# Fitting a minibinder to the helical face of a DjlA domain

A surface built largely from alanine, glycine and aliphatic side chains offers few polar groups to steer a partner, so a binder must recognize it chiefly by shape. That was the problem posed by this site on a co-chaperone DjlA N-terminal domain-containing protein from Pseudomonadota. All structures and outcomes here were computed, and none was confirmed by experiment.

Target sequence: MLARRELDAQEALVCTMVLVAAADGRMSDREIGVMSGLVQTLPVFHTFSSEQLQSATGMAAELLGQEDGLAQAARLIRAALGDRLRETAYALACEVIAADHAVGQTALQMLDFVRTELHLDPLVAAALERGVRARYQTA

Starting binder sequence: MFDKEELEKMSKSELTSILVYLLESNLDDDKVVEEIIKIAEVIYKKYGNEILYNVVIFFLKLYRYLKKN

Predicted structure:
Amino acid sequence: MLARRELDAQEALVCTMVLVAAADGRMSDREIGVMSGLVQTLPVFHTFSSEQLQSATGMAAELLGQEDGLAQAARLIRAALGDRLRETAYALACEVIAADHAVGQTALQMLDFVRTELHLDPLVAAALERGVRARYQTA
Amino acid sequence: MFDKEELEKMSKSELTSILVYLLESNLDDDKVVEEIIKIAEVIYKKYGNEILYNVVIFFLKLYRYLKKN
């Protein structure tokens, strides 16, 4: 049986978005649509496959079924991402949340957890948040 | 496929192992997806693991959405 303790970078990006989108259990069609659009259009996902999505799903479920599974998932995500892609991961998580009208406190807490676990510079994180928010403002 | 009574007798470790096995099988099969959801529900009800349930459901929806588009 193969050790399933590593994510590739594309899997880690998807896991990050899913953690934040699923955190409050709302699982809106808008979040799924935004995430699907990002996976289908962004250059970083050019080679991303349904097999990778399925593998990431199995790994996430295995980790989350364990004690302290969320912390373990965060460590695997961080290990899979270099500094630039950690910024990408956070920006994508912000994007998925920004599409939803009614963001819950649990989702915001998960976003804060992700920011912390990715070891992002607070100024960089704030800039990414603002940049994403600017795209969805109506006034 | 297990009925819900059988699943409710299993340990968290057993349920998680079956869940992971099914998640790595044929997700285009509606019966497999129904079994996955059933197991995730049992884990949530018995052990309170809401984030696991939410993540599994979200991944299944994403998988189906990407296959359609």

The 69-residue binder laid its helix 4 across target Val18, Ile32, Met35 and Leu64, while its helix 2 ran along the target helix bearing Gln54 and Ala61. Each mutant was built on the best design so far and compared with it, and substitutions were kept only when the prediction improved.

## T16V/F58T

Variant T16V/F58T behaved in the prediction as an improved binder, and both substitutions were carried forward. In binder helix 2, Val16 settled against target Gly65, which threonine had only grazed. In helix 4, Phe58 had spread from target Val18 and Ala22 to Ile32 and Met35, whereas Thr58 retained only Val18. Binder Phe59 meanwhile gained target Ala56. The smaller residue may have let the helix seat differently, but neither substitution was tested alone.

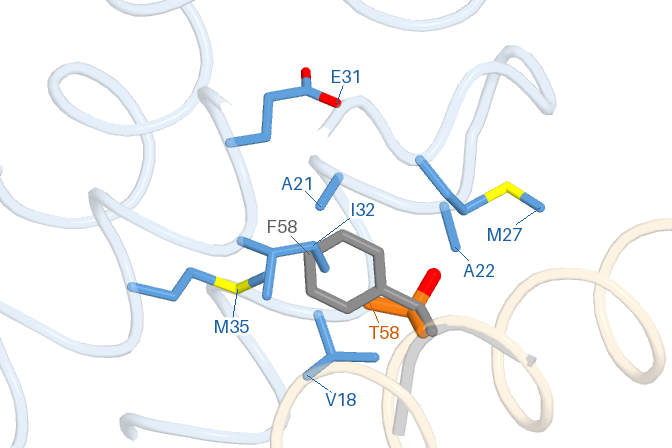
F58T near target Val18, Ala22, Met27, Ile32 and Met35, with the old side chain gray, the new one orange and target residues blue. Dashes in these pictures mark polar contacts in a single prediction; the discussion ignores those that don't recur across predictions.

## Y65Q/N69M

With Y65Q/N69M, the binder was predicted to hold the target much as before. Near the end of binder helix 4, Gln65 preserved the tyrosine's contacts with target Ile32 and Ser36, though not Gly33. At the binder's terminus, Met69 gave up the asparagine's contact with target Gln40. Neither the aromatic ring nor the terminal contact appeared essential.

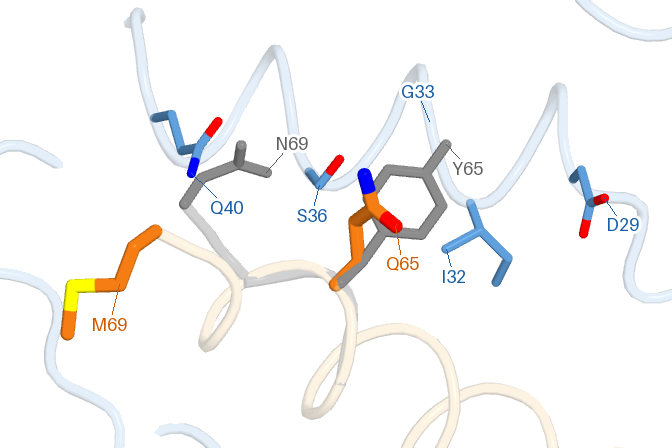
Y65Q/N69M beside target Ile32, Gly33, Ser36 and Gln40.

## S25L/V55P

Predicted affinity went down for S25L/V55P. Binder Leu25 kept the backbone hydrogen bond to target Gln54. In helix 4, Val55 had rested against target Val18 and Leu64, and proline exchanged Val18 for Ala22. Proline also lacks the amide hydrogen that a helix needs, so lost packing and a disturbed backbone were both plausible costs.

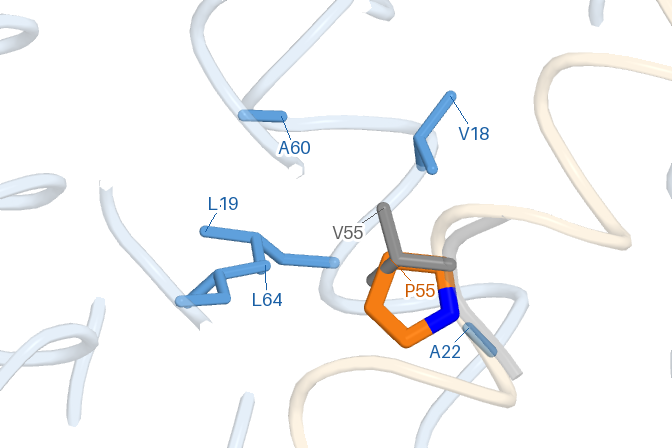
V55P among target Val18, Ala22 and Leu64.

## S17W/F59W

The computed verdict on S17W/F59W was worsened binding. Position 17 of binder helix 2 made no lasting target contact with either side chain. Phe59, in helix 4, had occupied a mostly nonpolar pocket that included target Cys15, Val18, Leu53 and Ala60. Trp59 lost Ala60, reached Val14 and formed hydrogen bonds to Thr57 and the Leu53 backbone. Despite those bonds, the larger indole may have fitted the pocket less well.

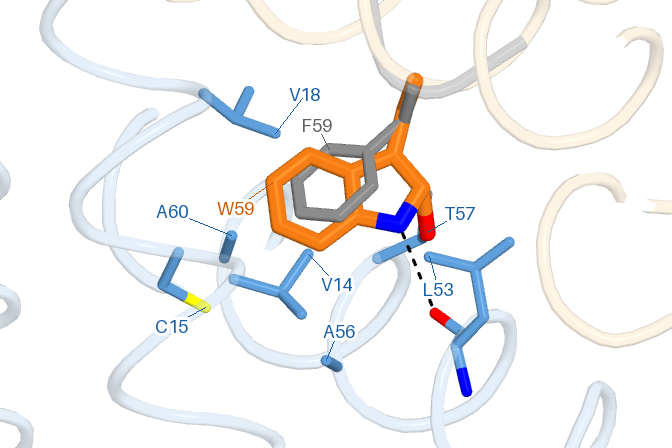
F59W among target Val14, Cys15, Val18, Leu53, Thr57 and Ala60.

## I51V/Y65R

When modelled, I51V/Y65R neither helped nor hurt binding. Shortening binder residue 51, early in helix 4, moved its contact from target Ala22 to Leu64. Arg65 lay against target Ile32 and Ser36, as the tyrosine had, suggesting that a flexible chain could stand in for the ring even when it carried a charge.

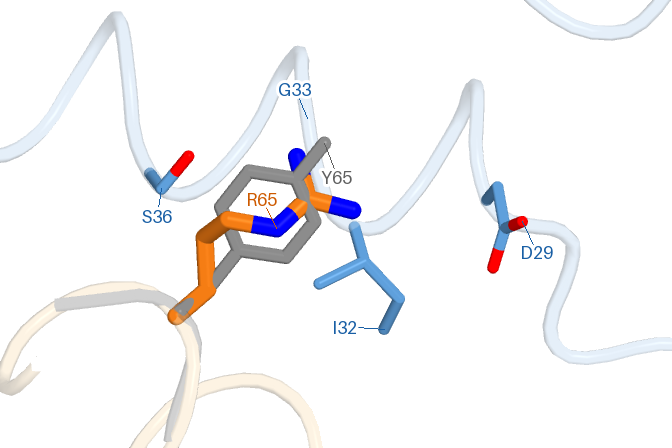
Y65R beside target Asp29, Ile32, Gly33 and Ser36.

## E24K/Y65H

Variant E24K/Y65H was modelled as equivalent to the best design so far. In binder helix 2, Glu24 had touched target Gly58, while Lys24 made a backbone hydrogen bond to target Gln54. Binder His65 stayed on target Ile32 and Ser36 and added a hydrogen bond to the serine. Such bonds may gain little where they merely replace bonds to water.

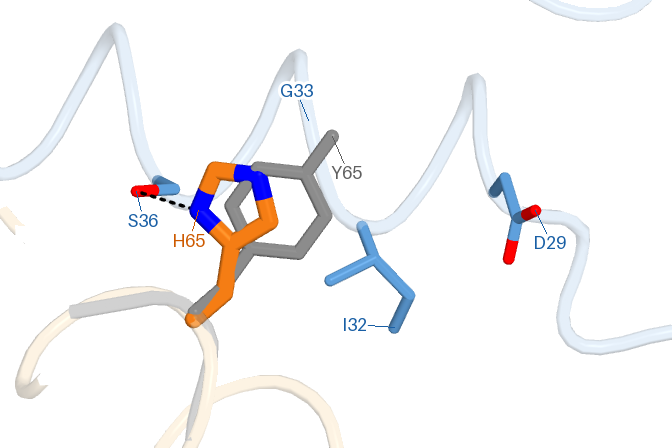
Y65H beside target Ile32, Gly33 and Ser36.

## V55A/T58D

With V55A/T58D, the binder was expected to bind less avidly. Binder Ala55 scarcely reached target Val18 and Leu64, which valine had covered. Binder Asp58 abandoned Val18 for target Arg26 and Met27, hydrogen-bonding to the Met27 backbone. Both helix 4 positions thus withdrew from the same nonpolar residue, and a carboxylate was probably a poor neighbor for that patch.

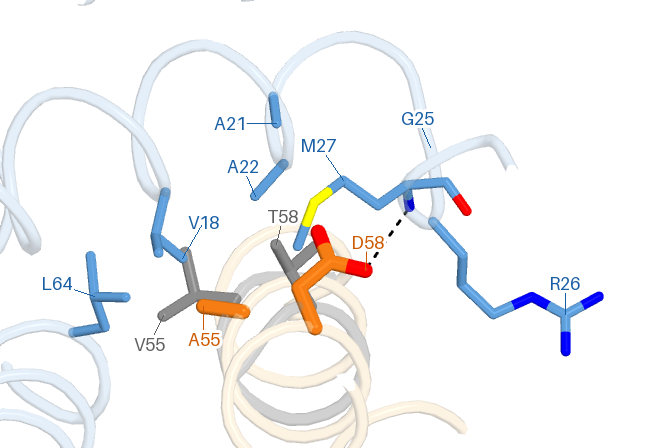
V55A/T58D near target Val18, Arg26, Met27 and Leu64.

## N49Q/V55Q

Modelled affinity fell with N49Q/V55Q. In the loop before binder helix 4, Asn49 had hydrogen-bonded to the backbone of target Leu64, a bond the longer glutamine lost. Binder Gln55 kept the valine's contacts, added target Leu19 and Ala22, and bonded to the Val18 backbone. Burying an amide among nonpolar groups may have cost more than it returned, although the lost loop bond could also have contributed.

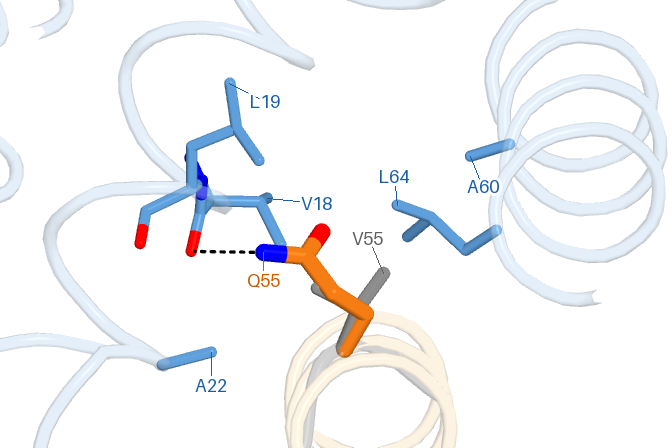
V55Q among target Val18, Leu19, Ala22 and Leu64.

## E24D/K61Y

For E24D/K61Y, the predicted verdict was steady binding. Binder Asp24 left target Gly58 and only brushed Gln54. In helix 4, Tyr61 lost the lysine's hydrogen bond to the backbone of target Met27, but lay against that residue and kept Ile32. Nonpolar contact may have compensated for the polar one.

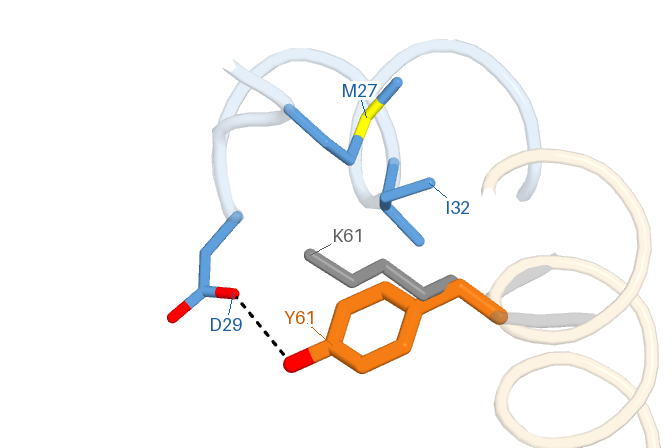
K61Y beside target Met27, Asp29 and Ile32.

## F59Y/L62Y

Evaluation of F59Y/L62Y predicted that it hurt binding. Binder Tyr59 kept target Val18, Leu53 and Thr57 but lost Cys15, Ala56 and Ala60, as though the pocket could not accommodate a hydroxyl. A helical turn away, Tyr62 added target Ile32 and Leu53 to the leucine's Met35 and Ser36. Its binder neighbors Tyr63 and Leu66 each lost contact with part of the target, so crowding was another possible cause.

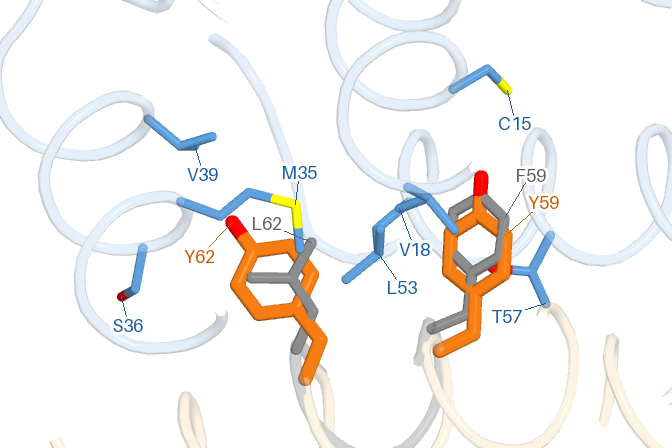
F59Y/L62Y among target Cys15, Val18, Met35, Ser36, Leu53 and Thr57.

## L23I/Y65E

Variant L23I/Y65E was predicted to be an improved binder and became the best design so far, with both substitutions retained. In binder helix 2, Ile23 kept the leucine's backbone hydrogen bond to target Gln54 and its contact with Thr57, and added Gly58. The backbone bond from binder Ser25 to Gln54 gave way to one from Glu24.

Binder Glu65 touched target Ile32 and Ser36, as the other replacements there had, so its contacts did not explain the gain. A closer fit of branched isoleucine over the glycine was plausible, but an effect of the new charge could not be excluded.

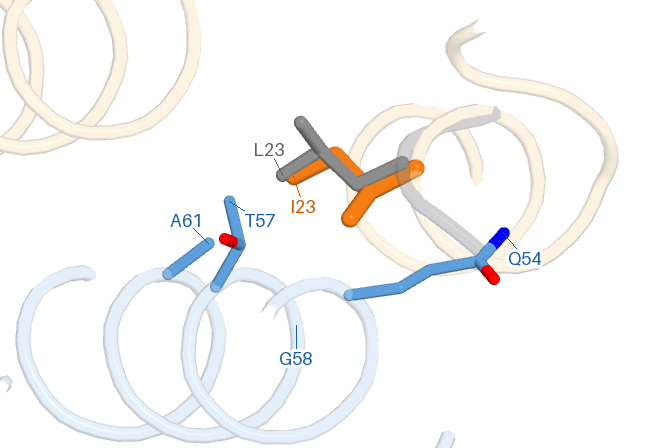
L23I beside target Gln54, Thr57, Gly58 and Ala61.

## V16S/S25E

With V16S/S25E, the model suggested that the binder might well bind just as before. In binder helix 2, Ser16 loosened the valine's contact with target Gly65, and Glu25 remained as marginal to target Gln54 as the serine had been. This tolerance hinted that the gain from T16V/F58T owed more to position 58, without establishing it.

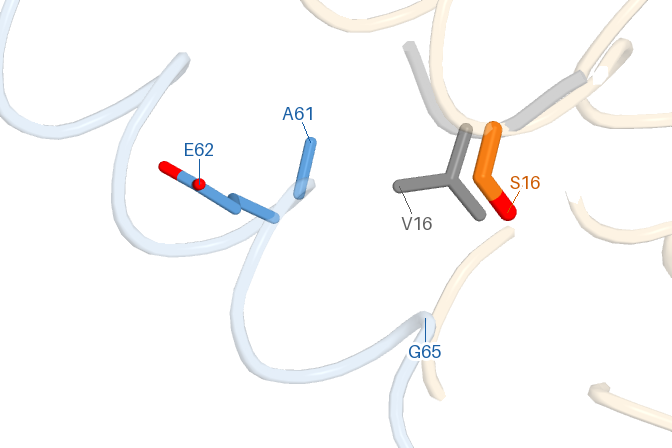
V16S near target Ala61, Glu62 and Gly65.

## E24D/N26A

Computed affinity stayed flat for E24D/N26A. Binder Asp24 preserved the hydrogen bond to target Gln54, understandably for a bond made through backbone. In the adjoining binder loop, residue 26 only skimmed Gln54 as either asparagine or alanine, leaving little to lose.

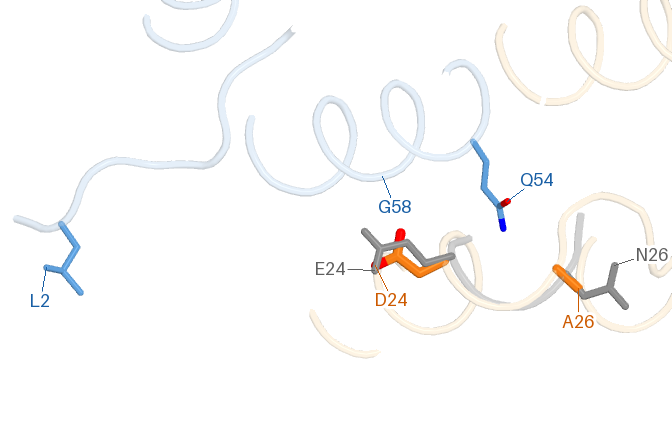
E24D/N26A near target Leu2, Gln54 and Gly58.

## L27F/L52F

The modelled verdict on L27F/L52F was weaker binding. In the binder loop, Phe27 added target Thr57 to the leucine's contact with Gln54. In helix 4, Phe52 kept target Ala61 and Leu64 and added Gly65. The broader contacts did not account for the decline, though either rigid ring might have strained packing that suited leucine.

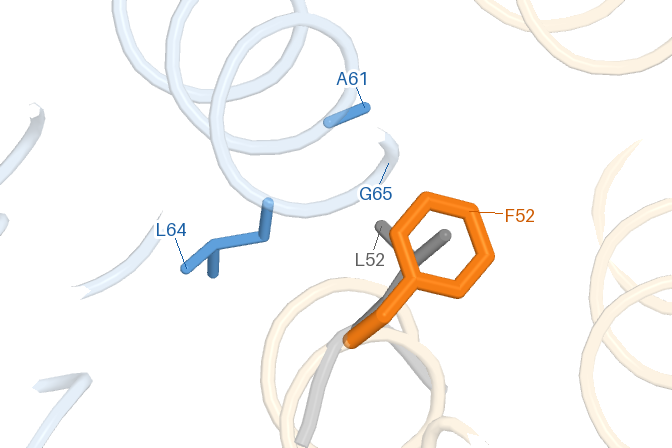
L52F against target Ala61, Leu64 and Gly65.

## T58I/Y63D

In the calculation, T58I/Y63D neither helped nor hurt binding. Binder Ile58 extended beyond target Val18 to Ala21, Ala22, Met27 and Ile32, recovering much of the original phenylalanine's reach. Binder Asp63 still touched target Leu53, as the tyrosine had. Position 58 apparently accepted either β-branched residue, although opposing effects of the two substitutions could have cancelled.

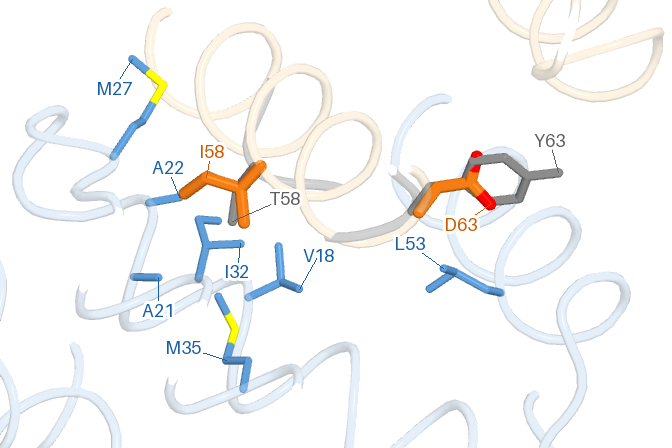
T58I/Y63D among target Val18, Ala21, Ala22, Met27, Ile32 and Leu53.

## N49L/I51L

Variant N49L/I51L behaved, by prediction, like the best design so far. Binder Leu49 exchanged the hydrogen bond to the backbone of target Leu64 for contact with Gly65. Binder Leu51 engaged target Leu64, Leu70 and Met110, where isoleucine had made only glancing contact. The loop bond therefore seemed dispensable, at least with added nonpolar packing nearby.

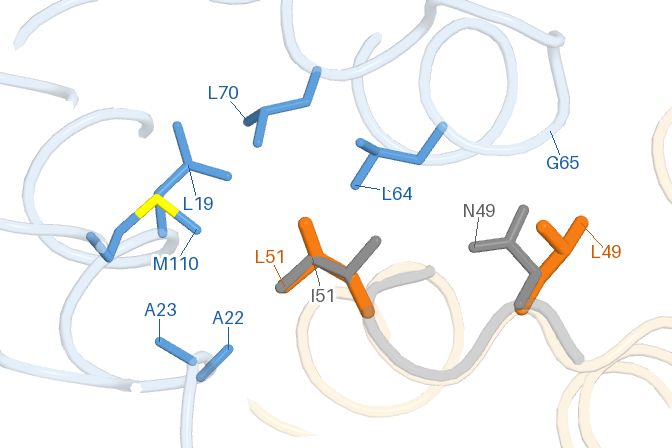
N49L/I51L near target Leu64, Gly65, Leu70 and Met110.

## L19V/N69E

With L19V/N69E, the binder was expected to bind about as avidly as before. In binder helix 2, the shorter Val19 drew back from target Ala61, and terminal Glu69 lost the asparagine's hydrogen bond to target Gln40. Both contacts appeared to be peripheral.

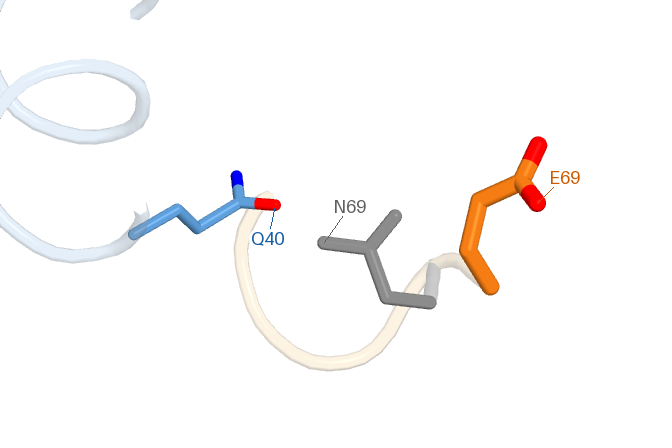
N69E near target Gln40.

## E24K/I51R

Predicted affinity held level for E24K/I51R. Binder Lys24 kept the backbone bond to target Gln54 despite the reversed charge. Binder Arg51 lay against target Leu64 and Leu70, presumably through its aliphatic stem, while Val55 shifted from target Val18 to Ala22. Position 51 seemed open enough to accept a charge.

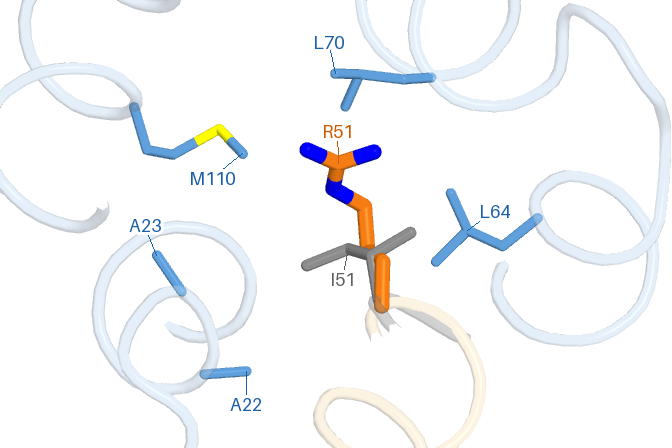
I51R near target Ala22, Leu64, Leu70 and Met110.

## What the predictions favored

The best design overall carried T16V/L23I/F58T/Y65E. It was predicted to bind better than the starting design, and its interface was modelled with confidence.

Final binder sequence: MFDKEELEKMSKSELVSILVYLIESNLDDDKVVEEIIKIAEVIYKKYGNEILYNVVITFLKLYRELKKN

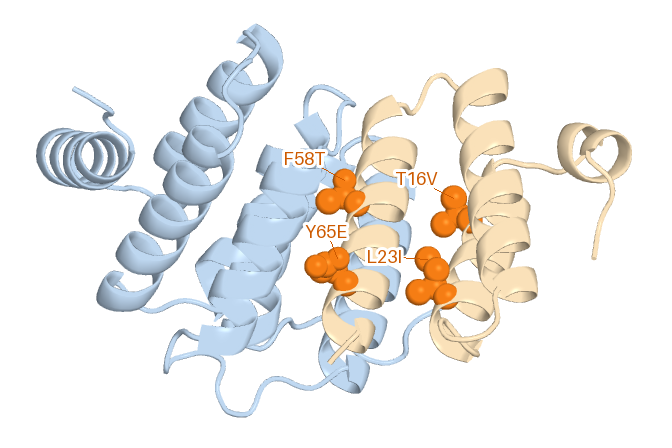
The final complex, with the target pale blue, the binder pale orange and side chains that differ from the start as orange spheres.

The predictions favored a closely fitted nonpolar core on binder helix 4: valine at 55 against target Val18 and Leu64, phenylalanine at 59 in the pocket containing target Cys15 and Ala60, and leucines at 52 and 62. Position 58 suited compact, uncharged threonine or isoleucine. On helix 2, they favored isoleucine at 23 over target Thr57 and Gly58, with backbone hydrogen bonds to target Gln54. Binder positions 24, 51, 65 and 69 tolerated varied chemistry, and the best design had glutamate at 65.

Because substitutions came in pairs, individual assignments remained inferences. The predictions argued against proline, alanine or glutamine at binder position 55, aspartate at 58, larger or more polar rings at 59, and aromatic replacements for leucines 27, 52 and 62. On this surface, they favored side chains that matched the available space over those that simply touched more of it.